Nanobody design against the sulfurtransferase subunit TusB

The site on TusB, a sulfurtransferase complex subunit from Photobacterium, posed a mixed chemical problem. Its helices offered nonpolar side chains bordered by charged ones, while a nearby strand offered backbone groups for hydrogen bonding. A binder had to cover the greasy surface without stranding polar groups away from water. Every structure and binding effect described here was computed, not measured.

Target sequence: MLHIFTRSPFQSQAFSDAAAIISKNDSILLIQDAVIAATVEKSPIFQFHDAGVKIYLLAEDIVARGLQGKLRVDVNVVDYKGFVGLTVDNEAQMKWA

Starting nanobody: QVQLQESGGGLVQPGGSLRLSCAASGRISGVFLMSWFRQAPGKEREFVAVAVFERGRTFYADSVQGRFTVSRDDAKNTVYLQMNSLKPEDTAVYYCAILAEENSGIFRTYWGQGTQVTVSA

Structure prediction before any mutation:
């Protein structure tokens, strides 16, 4: 399953709520303000990264927020082609706002 | 249930144009993406274009950039692919795909049946 996050960890409890549901075979996609989660220390996404969950983020949303070079987690950066590919490869998706 | 129907395919000479339509029927809510893919005989299906509903943004594969334009009519739940300056390499079955909300917070990708585009050399 693909889990899509759209809100900043400073504005939402979505990452904490998702921790009970996300398994290591799932993937995470950060878009919009959720890309901020990859730029902060002690980010809630570290628990998923450490568990081996594949984490992606949309390059356009990093650029739009001036966060180039600020990533603190080893994540997979994708463009919109990669985003659409993820939605095709995962029949079911959950969107966390 | 959501059902997708592509139309507008056909035979065209190199340099010609076609306009594909993808009409969604059934109750649709929470559309997030509408995309076009294509598959030529003996090749894997490849991304062509996407319309992102939230911000009205569009993105294209490099091979079609500047020649193809995706647009949408939200009132009709329809997405279009305007294909200009067509080349024999564009010959393929074109598929519409939609990412839409099935249940509270759960989204699924729905596929159309495809429409054939043939560009004669």
């Amino acid at each position: 399953m693909l889990h899509i996050f759209t809100r900043s960890p400073f504005q939402s409890q979505a990452f904490s709520d998702a921790a009970a549901i996300i398994s290591k075979n799932d993937s995470i996609l950060l878009i919009q303000d959720a890309v901020i989660a990859a730029t902060v220390e002690k980010s809630p996404i570290f628990q998923f990264h450490d568990a081996g969950v594949k984490i992606y983020l949309l390059a356009e949303d990093i650029v739009a927020r001036g966060l180039q070079g600020k990533l603190r987690v080893d994540v997979n950066v994708v463009d919109y082609k990669g985003f659409v590919g993820l939605t095709v490869d995962n029949e079911a998706q959950m969107k966390w706002a | 249930q959501v059902q997708l129907q592509e139309s507008g395919g056909g035979l065209v000479q190199p340099g010609g144009s076609l306009r594909l339509s993808c009409a969604a029927s059934g109750r649709i809510s929470g559309v997030f993406l509408m995309s076009w893919f294509r598959q030529a005989p003996g090749k894997e299906r490849e991304f062509v274009a996407v319309a992102v509903f939230e911000r009205g943004r569009t993105f294209y594969a490099d091979s079609v950039q500047g020649r193809f334009t995706v647009s949408r009519d939200d009132a009709k739940n329809t997405v279009y692919l305007q294909m200009n300056s067509l080349k024999p390499e564009d010959t393929a079955v074109y598929y519409c795909a939609i990412l839409a909300e099935e249940n509270s917070g759960i989204f699924r990708t729905y596929w159309g049946q495809g429409t054939q585009v043939t560009v004669s050399a």

Numbering runs sequentially along each chain and follows no antibody scheme. In the starting model, the binder's CDR1 and framework covered the target helix bearing Phe83, Val84 and Val88. CDR2 reached the target's Tyr80, Glu60 and Asp61, and CDR3 paired with the target backbone at Gln93 and Lys95. Each step was compared with the baseline, the best design up to that point.

Step 1. Engineered into the starting design, the V50M, R55H and F107Q mutations loosened predicted binding. In CDR2, Val50 had rested on the target's Val84, and Arg55 had formed a salt bridge with its Asp61. In CDR3, Phe107 had paired with the backbone of target Gln93 and lain against Lys95. The variant could not be placed reliably, so its contacts were unknown. A shorter, mostly neutral histidine would be a poor substitute in a salt bridge, but no single mutation could be blamed. The baseline was unchanged.

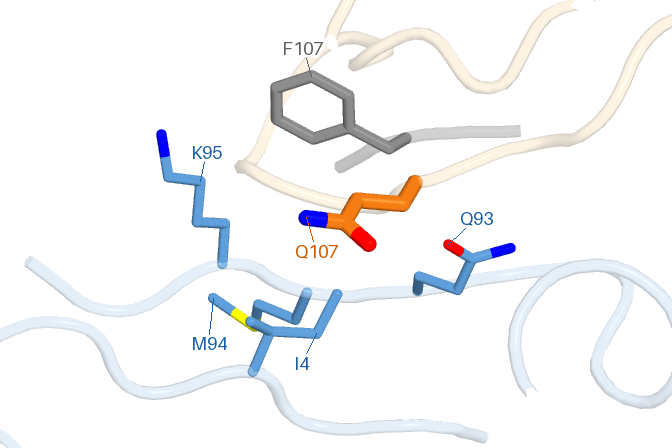
F107Q, laid onto the earlier design's pose, with the old side chain in gray, the new one in orange and target Ile4, Gln93, Met94 and Lys95 in blue. In every panel, a dashed line is a polar contact in that particular model; a bond that most other predictions lack is treated as absent in the text.

Step 2. Swapping in F32I left the nanobody a weaker predicted binder, and the mutation was dropped. Phe32 in CDR1 had nestled against the target's Ile31, Phe83 and Lys95, whereas the isoleucine variant had no dependable placement. Isoleucine is also hydrophobic, so the reach and flat face of a ring may have been what was missed.

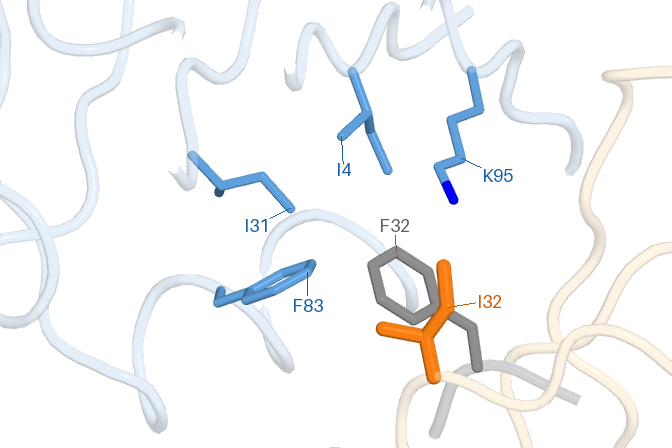
F32I beside target Ile4, Ile31, Phe83 and Lys95.

Step 3. For L33K, the computed consequence was a loss of binding, and leucine stayed. Leu33 in CDR1 had touched the target's Phe83; with lysine, the model could not settle on a complex. Burying a charge against an aromatic patch, with no acidic partner, probably cost too much.

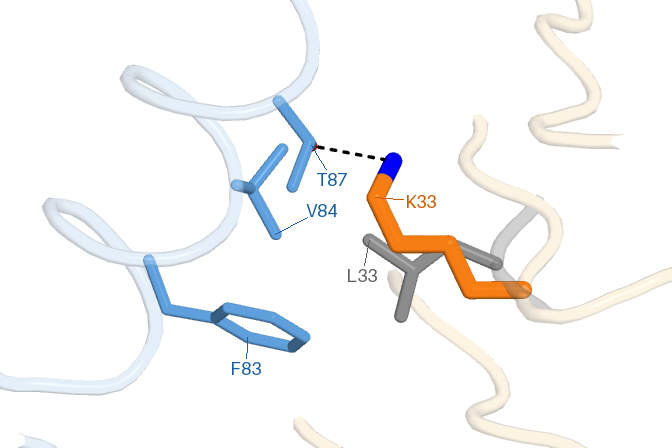
L33K beside target Phe83, Val84 and Thr87.

Step 4. According to the model, F32Y likely diminished binding, so it was set aside. Tyrosine kept the ring that had met the target's Ile31, Phe83 and Lys95, yet the complex became uncertain. The added hydroxyl may have found neither room nor a hydrogen-bond partner at the tip of that ring.

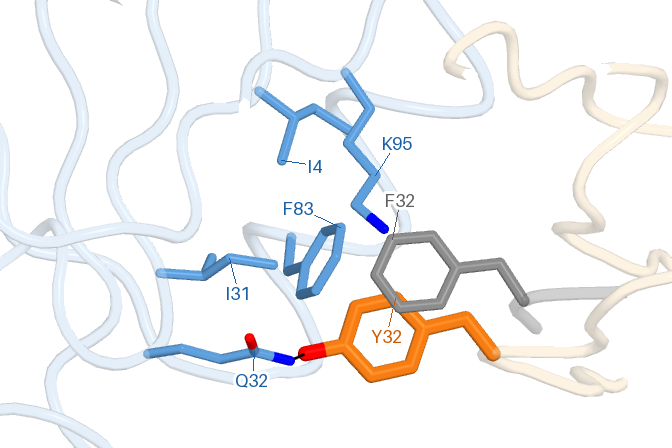
F32Y among target Ile4, Ile31, Gln32, Phe83 and Lys95.

Step 5. Against the baseline, L33F with F107Q won on predicted binding, and both were carried forward. Where Leu33 had met only the target's Phe83, Phe33 spread across Phe83, Val84 and Thr87, as a broad nonpolar ring could on a helix face. Gln107 kept the backbone pairing with target Gln93 and the contact with Lys95, and added another hydrogen bond to Gln93. Elsewhere, the binder's Thr109 gained a backbone bond to target Glu91, while its Glu54 lost a bond to target Gln32. Both mutations made chemical sense, but neither was tested alone.

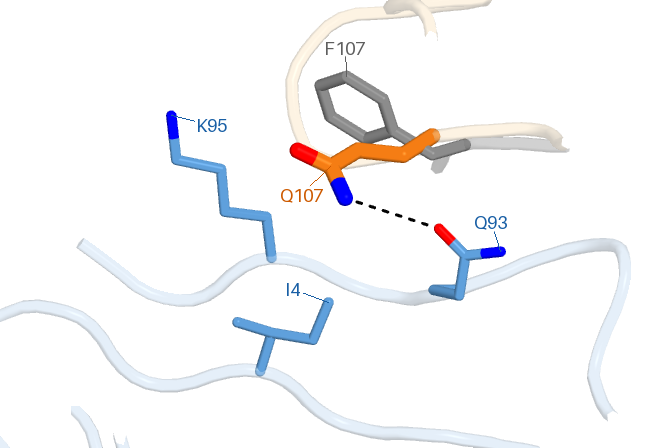
F107Q beside target Ile4, Gln93 and Lys95.

Step 6. Together, F32I, F53W and R108H disfavored binding in the model, and none was kept. In this baseline, neither Phe32 nor CDR2's Phe53 touched the target consistently, and Arg108 in CDR3 only grazed the target's Glu91, Ala92 and Gln93. No trustworthy complex emerged. Such sparse contacts did not explain the loss, although F32I had already fared poorly alone.

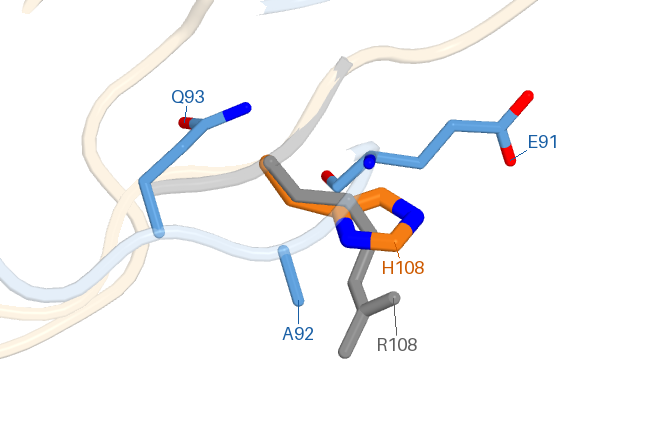
R108H beside target Glu91, Ala92 and Gln93.

Step 7. Built into the baseline, F32Y, V52Y and R108H greatly loosened predicted binding and were discarded. Of the binder residues replaced, only Val52 in CDR2 had made firm contact, against the target's Tyr80. The variant's position on the target was unresolved. A tyrosine at 52 could have crowded the target's ring, but the other mutations may have contributed.

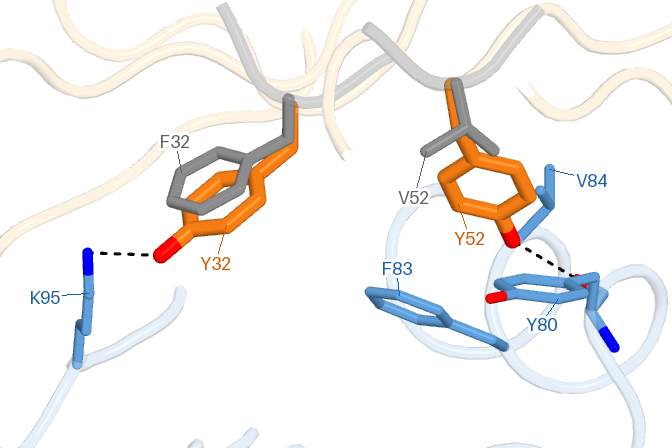
V52Y and F32Y near target Tyr80, Phe83, Val84 and Lys95.

Step 8. Introducing L99F left a much weaker predicted binder, so the baseline stood. Leu99 in CDR3 had sat against the target's Thr87, and the phenylalanine variant found no convincing fit. Since both residues are nonpolar, the likely problem was too much bulk for the space.

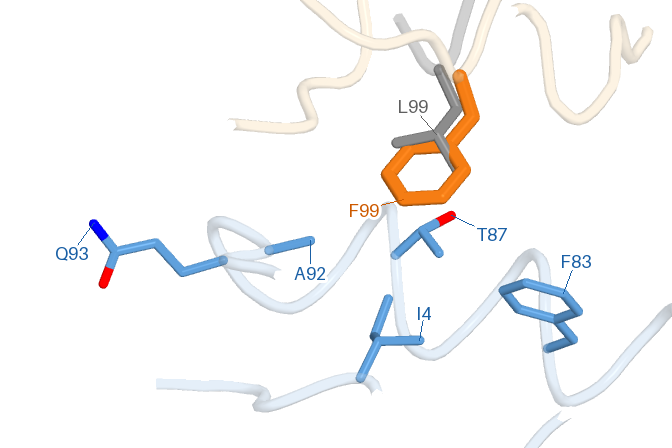
L99F among target Ile4, Phe83, Thr87, Ala92 and Gln93.

Step 9. For Q107D, the modelled consequence was a large loss of binding, and glutamine was retained. Gln107 had hydrogen-bonded to the target's Gln93 and leaned on Lys95; with aspartate, the complex was poorly defined. The nearby lysine evidently did not make an acid welcome. Aspartate is short, costly to strip of water and a poor strand former, any of which could have hurt the backbone pairing.

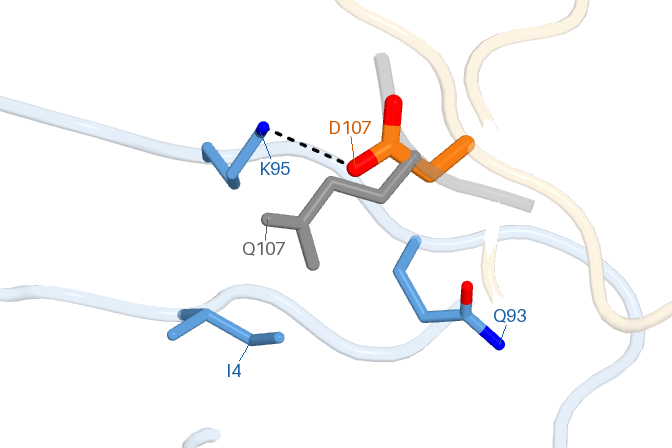
Q107D beside target Ile4, Gln93 and Lys95.

Step 10. From what the model indicated, F33T, V52L and L99D likely diminished binding severely, and all were rejected. The binder's Phe33 had covered target Phe83, Val84 and Thr87, its Val52 had met Tyr80, and its Leu99 had met Thr87. No reliable arrangement replaced these contacts. Removing a ring and adding a charge on the same helix face was plausibly costly, though the effects could not be separated.

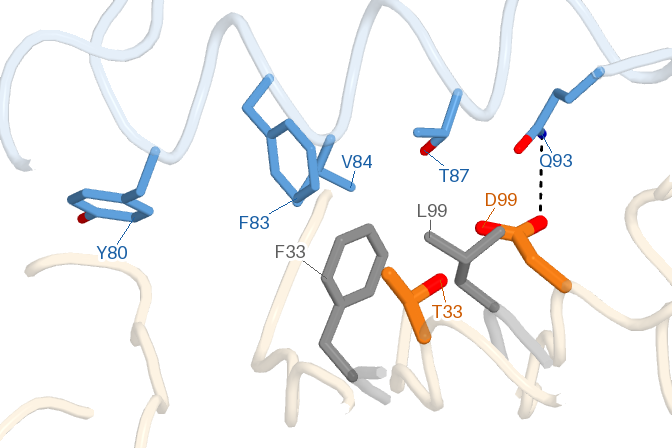
F33T and L99D near target Tyr80, Phe83, Val84, Thr87 and Gln93.

Step 11. Against the baseline, V52P with F59M lost heavily on predicted binding, and the pair was dropped. Both CDR2 residues, Val52 and Phe59, had pressed on the target's Tyr80, and the variant could not be docked with confidence. Proline may have distorted the binder's backbone, while methionine gave up a rigid aromatic surface. Either could have loosened the hold on that tyrosine.

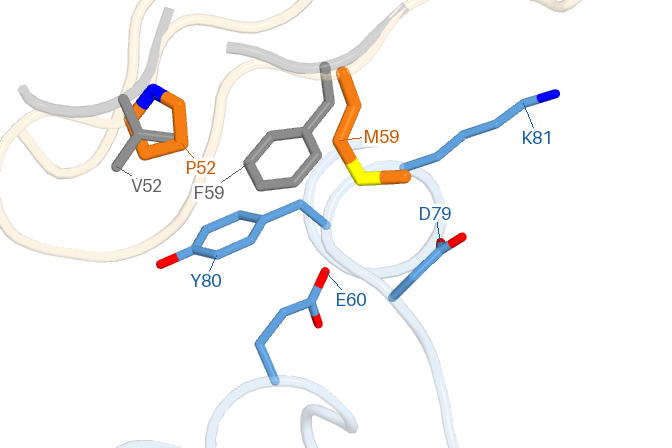
F59M and V52P near target Glu60, Asp79, Tyr80 and Lys81.

Step 12. Within CDR3, L99V strongly favored binding in the model and entered the baseline. Val99 touched the target's Thr87 just as leucine had, so the contacts alone did not explain the gain. Taken with step 8, it suggested a cramped position where a compact nonpolar side chain let the surrounding surfaces sit better.

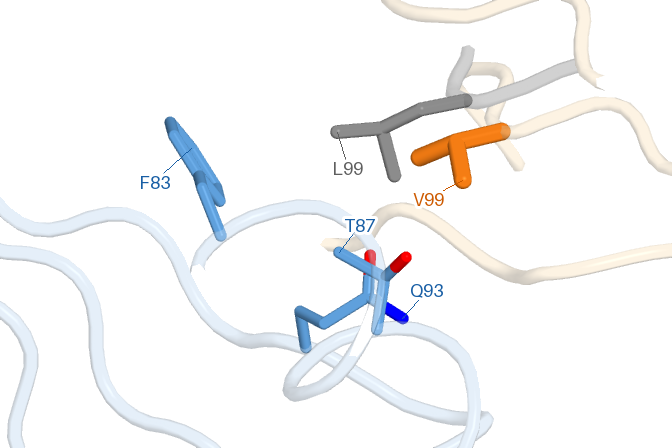
L99V beside target Phe83, Thr87 and Gln93.

Step 13. Engineered into the baseline, the T109M mutation sharply loosened predicted binding and was not kept. Thr109 in CDR3 had hydrogen-bonded to the target's Gln93 and to the backbones of its Thr87 and Glu91, while also resting against Glu91. The methionine variant had no credible bound position. Losing the hydroxyl and adding length probably broke up this close polar network.

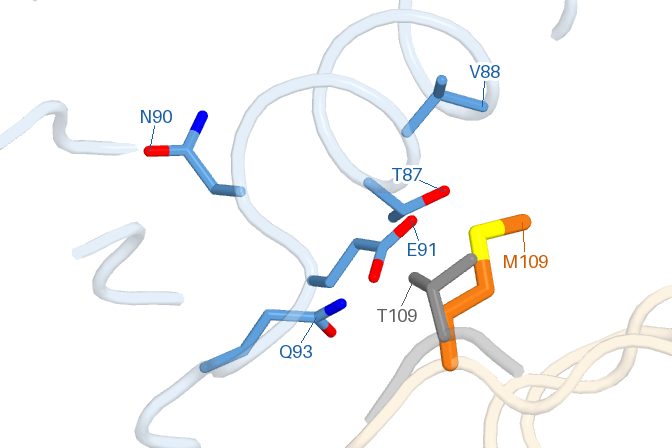
T109M among target Thr87, Val88, Asn90, Glu91 and Gln93.

Step 14. Swapping in F32S and R108H left a far weaker predicted binder, and the baseline held. Phe32, which in this baseline touched the target's Phe83, became a serine that merely brushed Lys95. His108 settled against target Ala92, where arginine had only skimmed Glu91, Ala92 and Gln93. The lost aromatic contact was a plausible cause, but histidine could not be cleared.

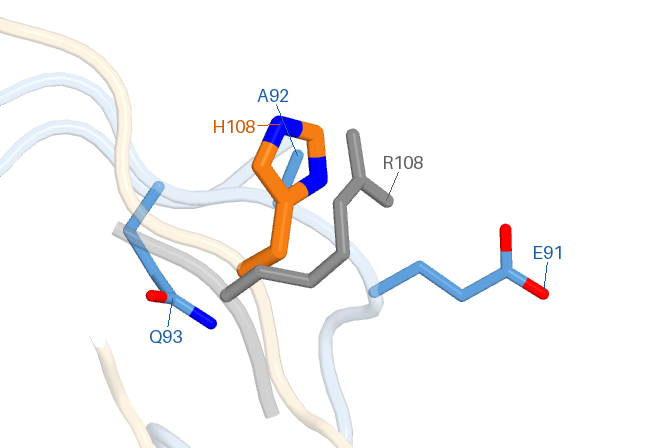
R108H beside target Glu91, Ala92 and Gln93.

Step 15. For G105T with R108V, the computed consequence was a steep loss of binding, so the pair was discarded. Gly105 in CDR3 had paired with the backbone of the target's Lys95, while Arg108 had made only glancing contact. The model gave no firm complex, leaving it unclear from this variant which mutation was responsible.

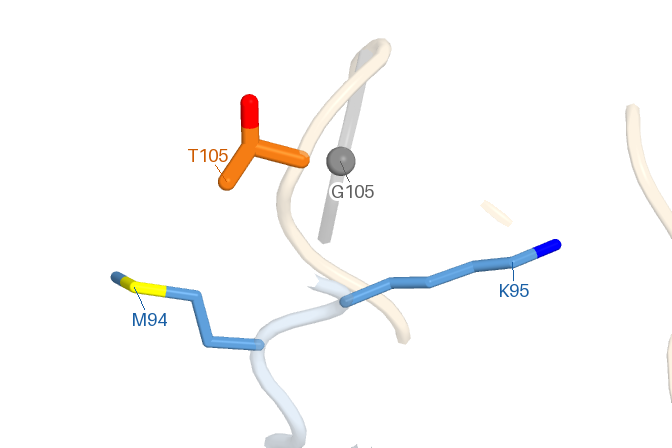
G105T beside target Met94 and Lys95.

Step 16. According to the model, G105T alone likely enhanced binding, and it was carried forward. Thr105 kept glycine's backbone bond to the target's Lys95. Threonine favors extended backbones and may have steadied the pairing. This result pointed to R108V as the damaging mutation in step 15, at least alongside Thr105, though the arginine's faint contacts did not reveal why.

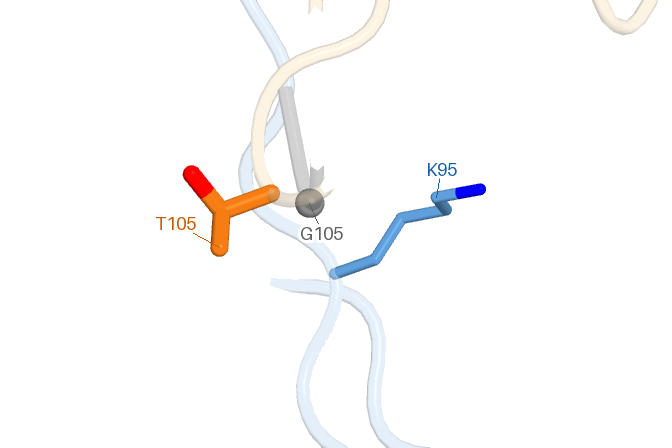
G105T beside target Lys95.

Step 17. Against the baseline, I28F, F32W and G56N won on predicted binding, and all were kept. Position 28 in CDR1 and position 56 in CDR2 had no consistent target contact before or after. Phe32 had also lacked one in this baseline, whereas Trp32 reached the target's Ile4, Ile31, Phe83 and Lys95. The binder's Glu54 regained its bond to target Gln32. The broad indole ring was the most visible explanation, but it was never tested alone.

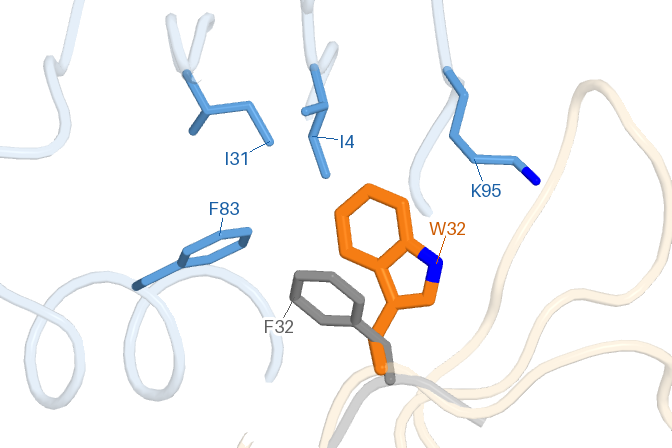
F32W among target Ile4, Ile31, Phe83 and Lys95.

That design was the best overall, with a confidently modelled interface and far better predicted binding than the start. It carried I28F, F32W, L33F, G56N, L99V, G105T and F107Q.

Final nanobody: QVQLQESGGGLVQPGGSLRLSCAASGRFSGVWFMSWFRQAPGKEREFVAVAVFERNRTFYADSVQGRFTVSRDDAKNTVYLQMNSLKPEDTAVYYCAIVAEENSTIQRTYWGQGTQVTVSA

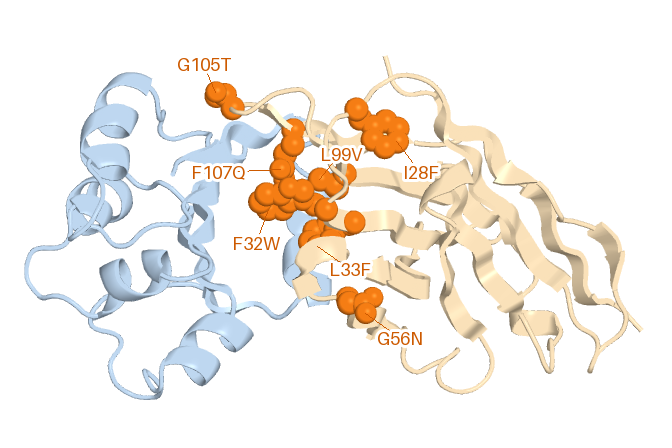
The final complex, with the target in pale blue, the binder in pale orange and side chains that differ from the start as orange spheres.

The predictions favored nonpolar cover for the target's helical face, sized to each position. The best design placed tryptophan at binder position 32, by target Ile4, Ile31, Phe83 and Lys95, and phenylalanine at 33, across Tyr80, Phe83, Val84 and Thr87. Both arrived with other mutations, so the clearest evidence was for a small valine at 99, against target Thr87. The binder's Val52 and Phe59 held target Tyr80, while its Phe37, Val50 and Trp111 covered Val84 and Val88.

Along the target's strand, the predictions favored intact backbone pairing, with threonine at binder position 105, glutamine at 107 and threonine at 109. Complementary charges framed the final model: binder Arg55 and Arg57 met the target's acidic Glu60 and Asp61 patch, and binder Glu101 met target Lys95, although none of these was tested singly.

The binder substitutions to avoid, on these predictions, were isoleucine or tyrosine at 32, lysine at 33, a bulky ring at 99, aspartate at 107 and methionine at 109. Every variant that replaced Val52 or Arg108 also lost ground, always in combination, so the predictions leaned toward keeping both.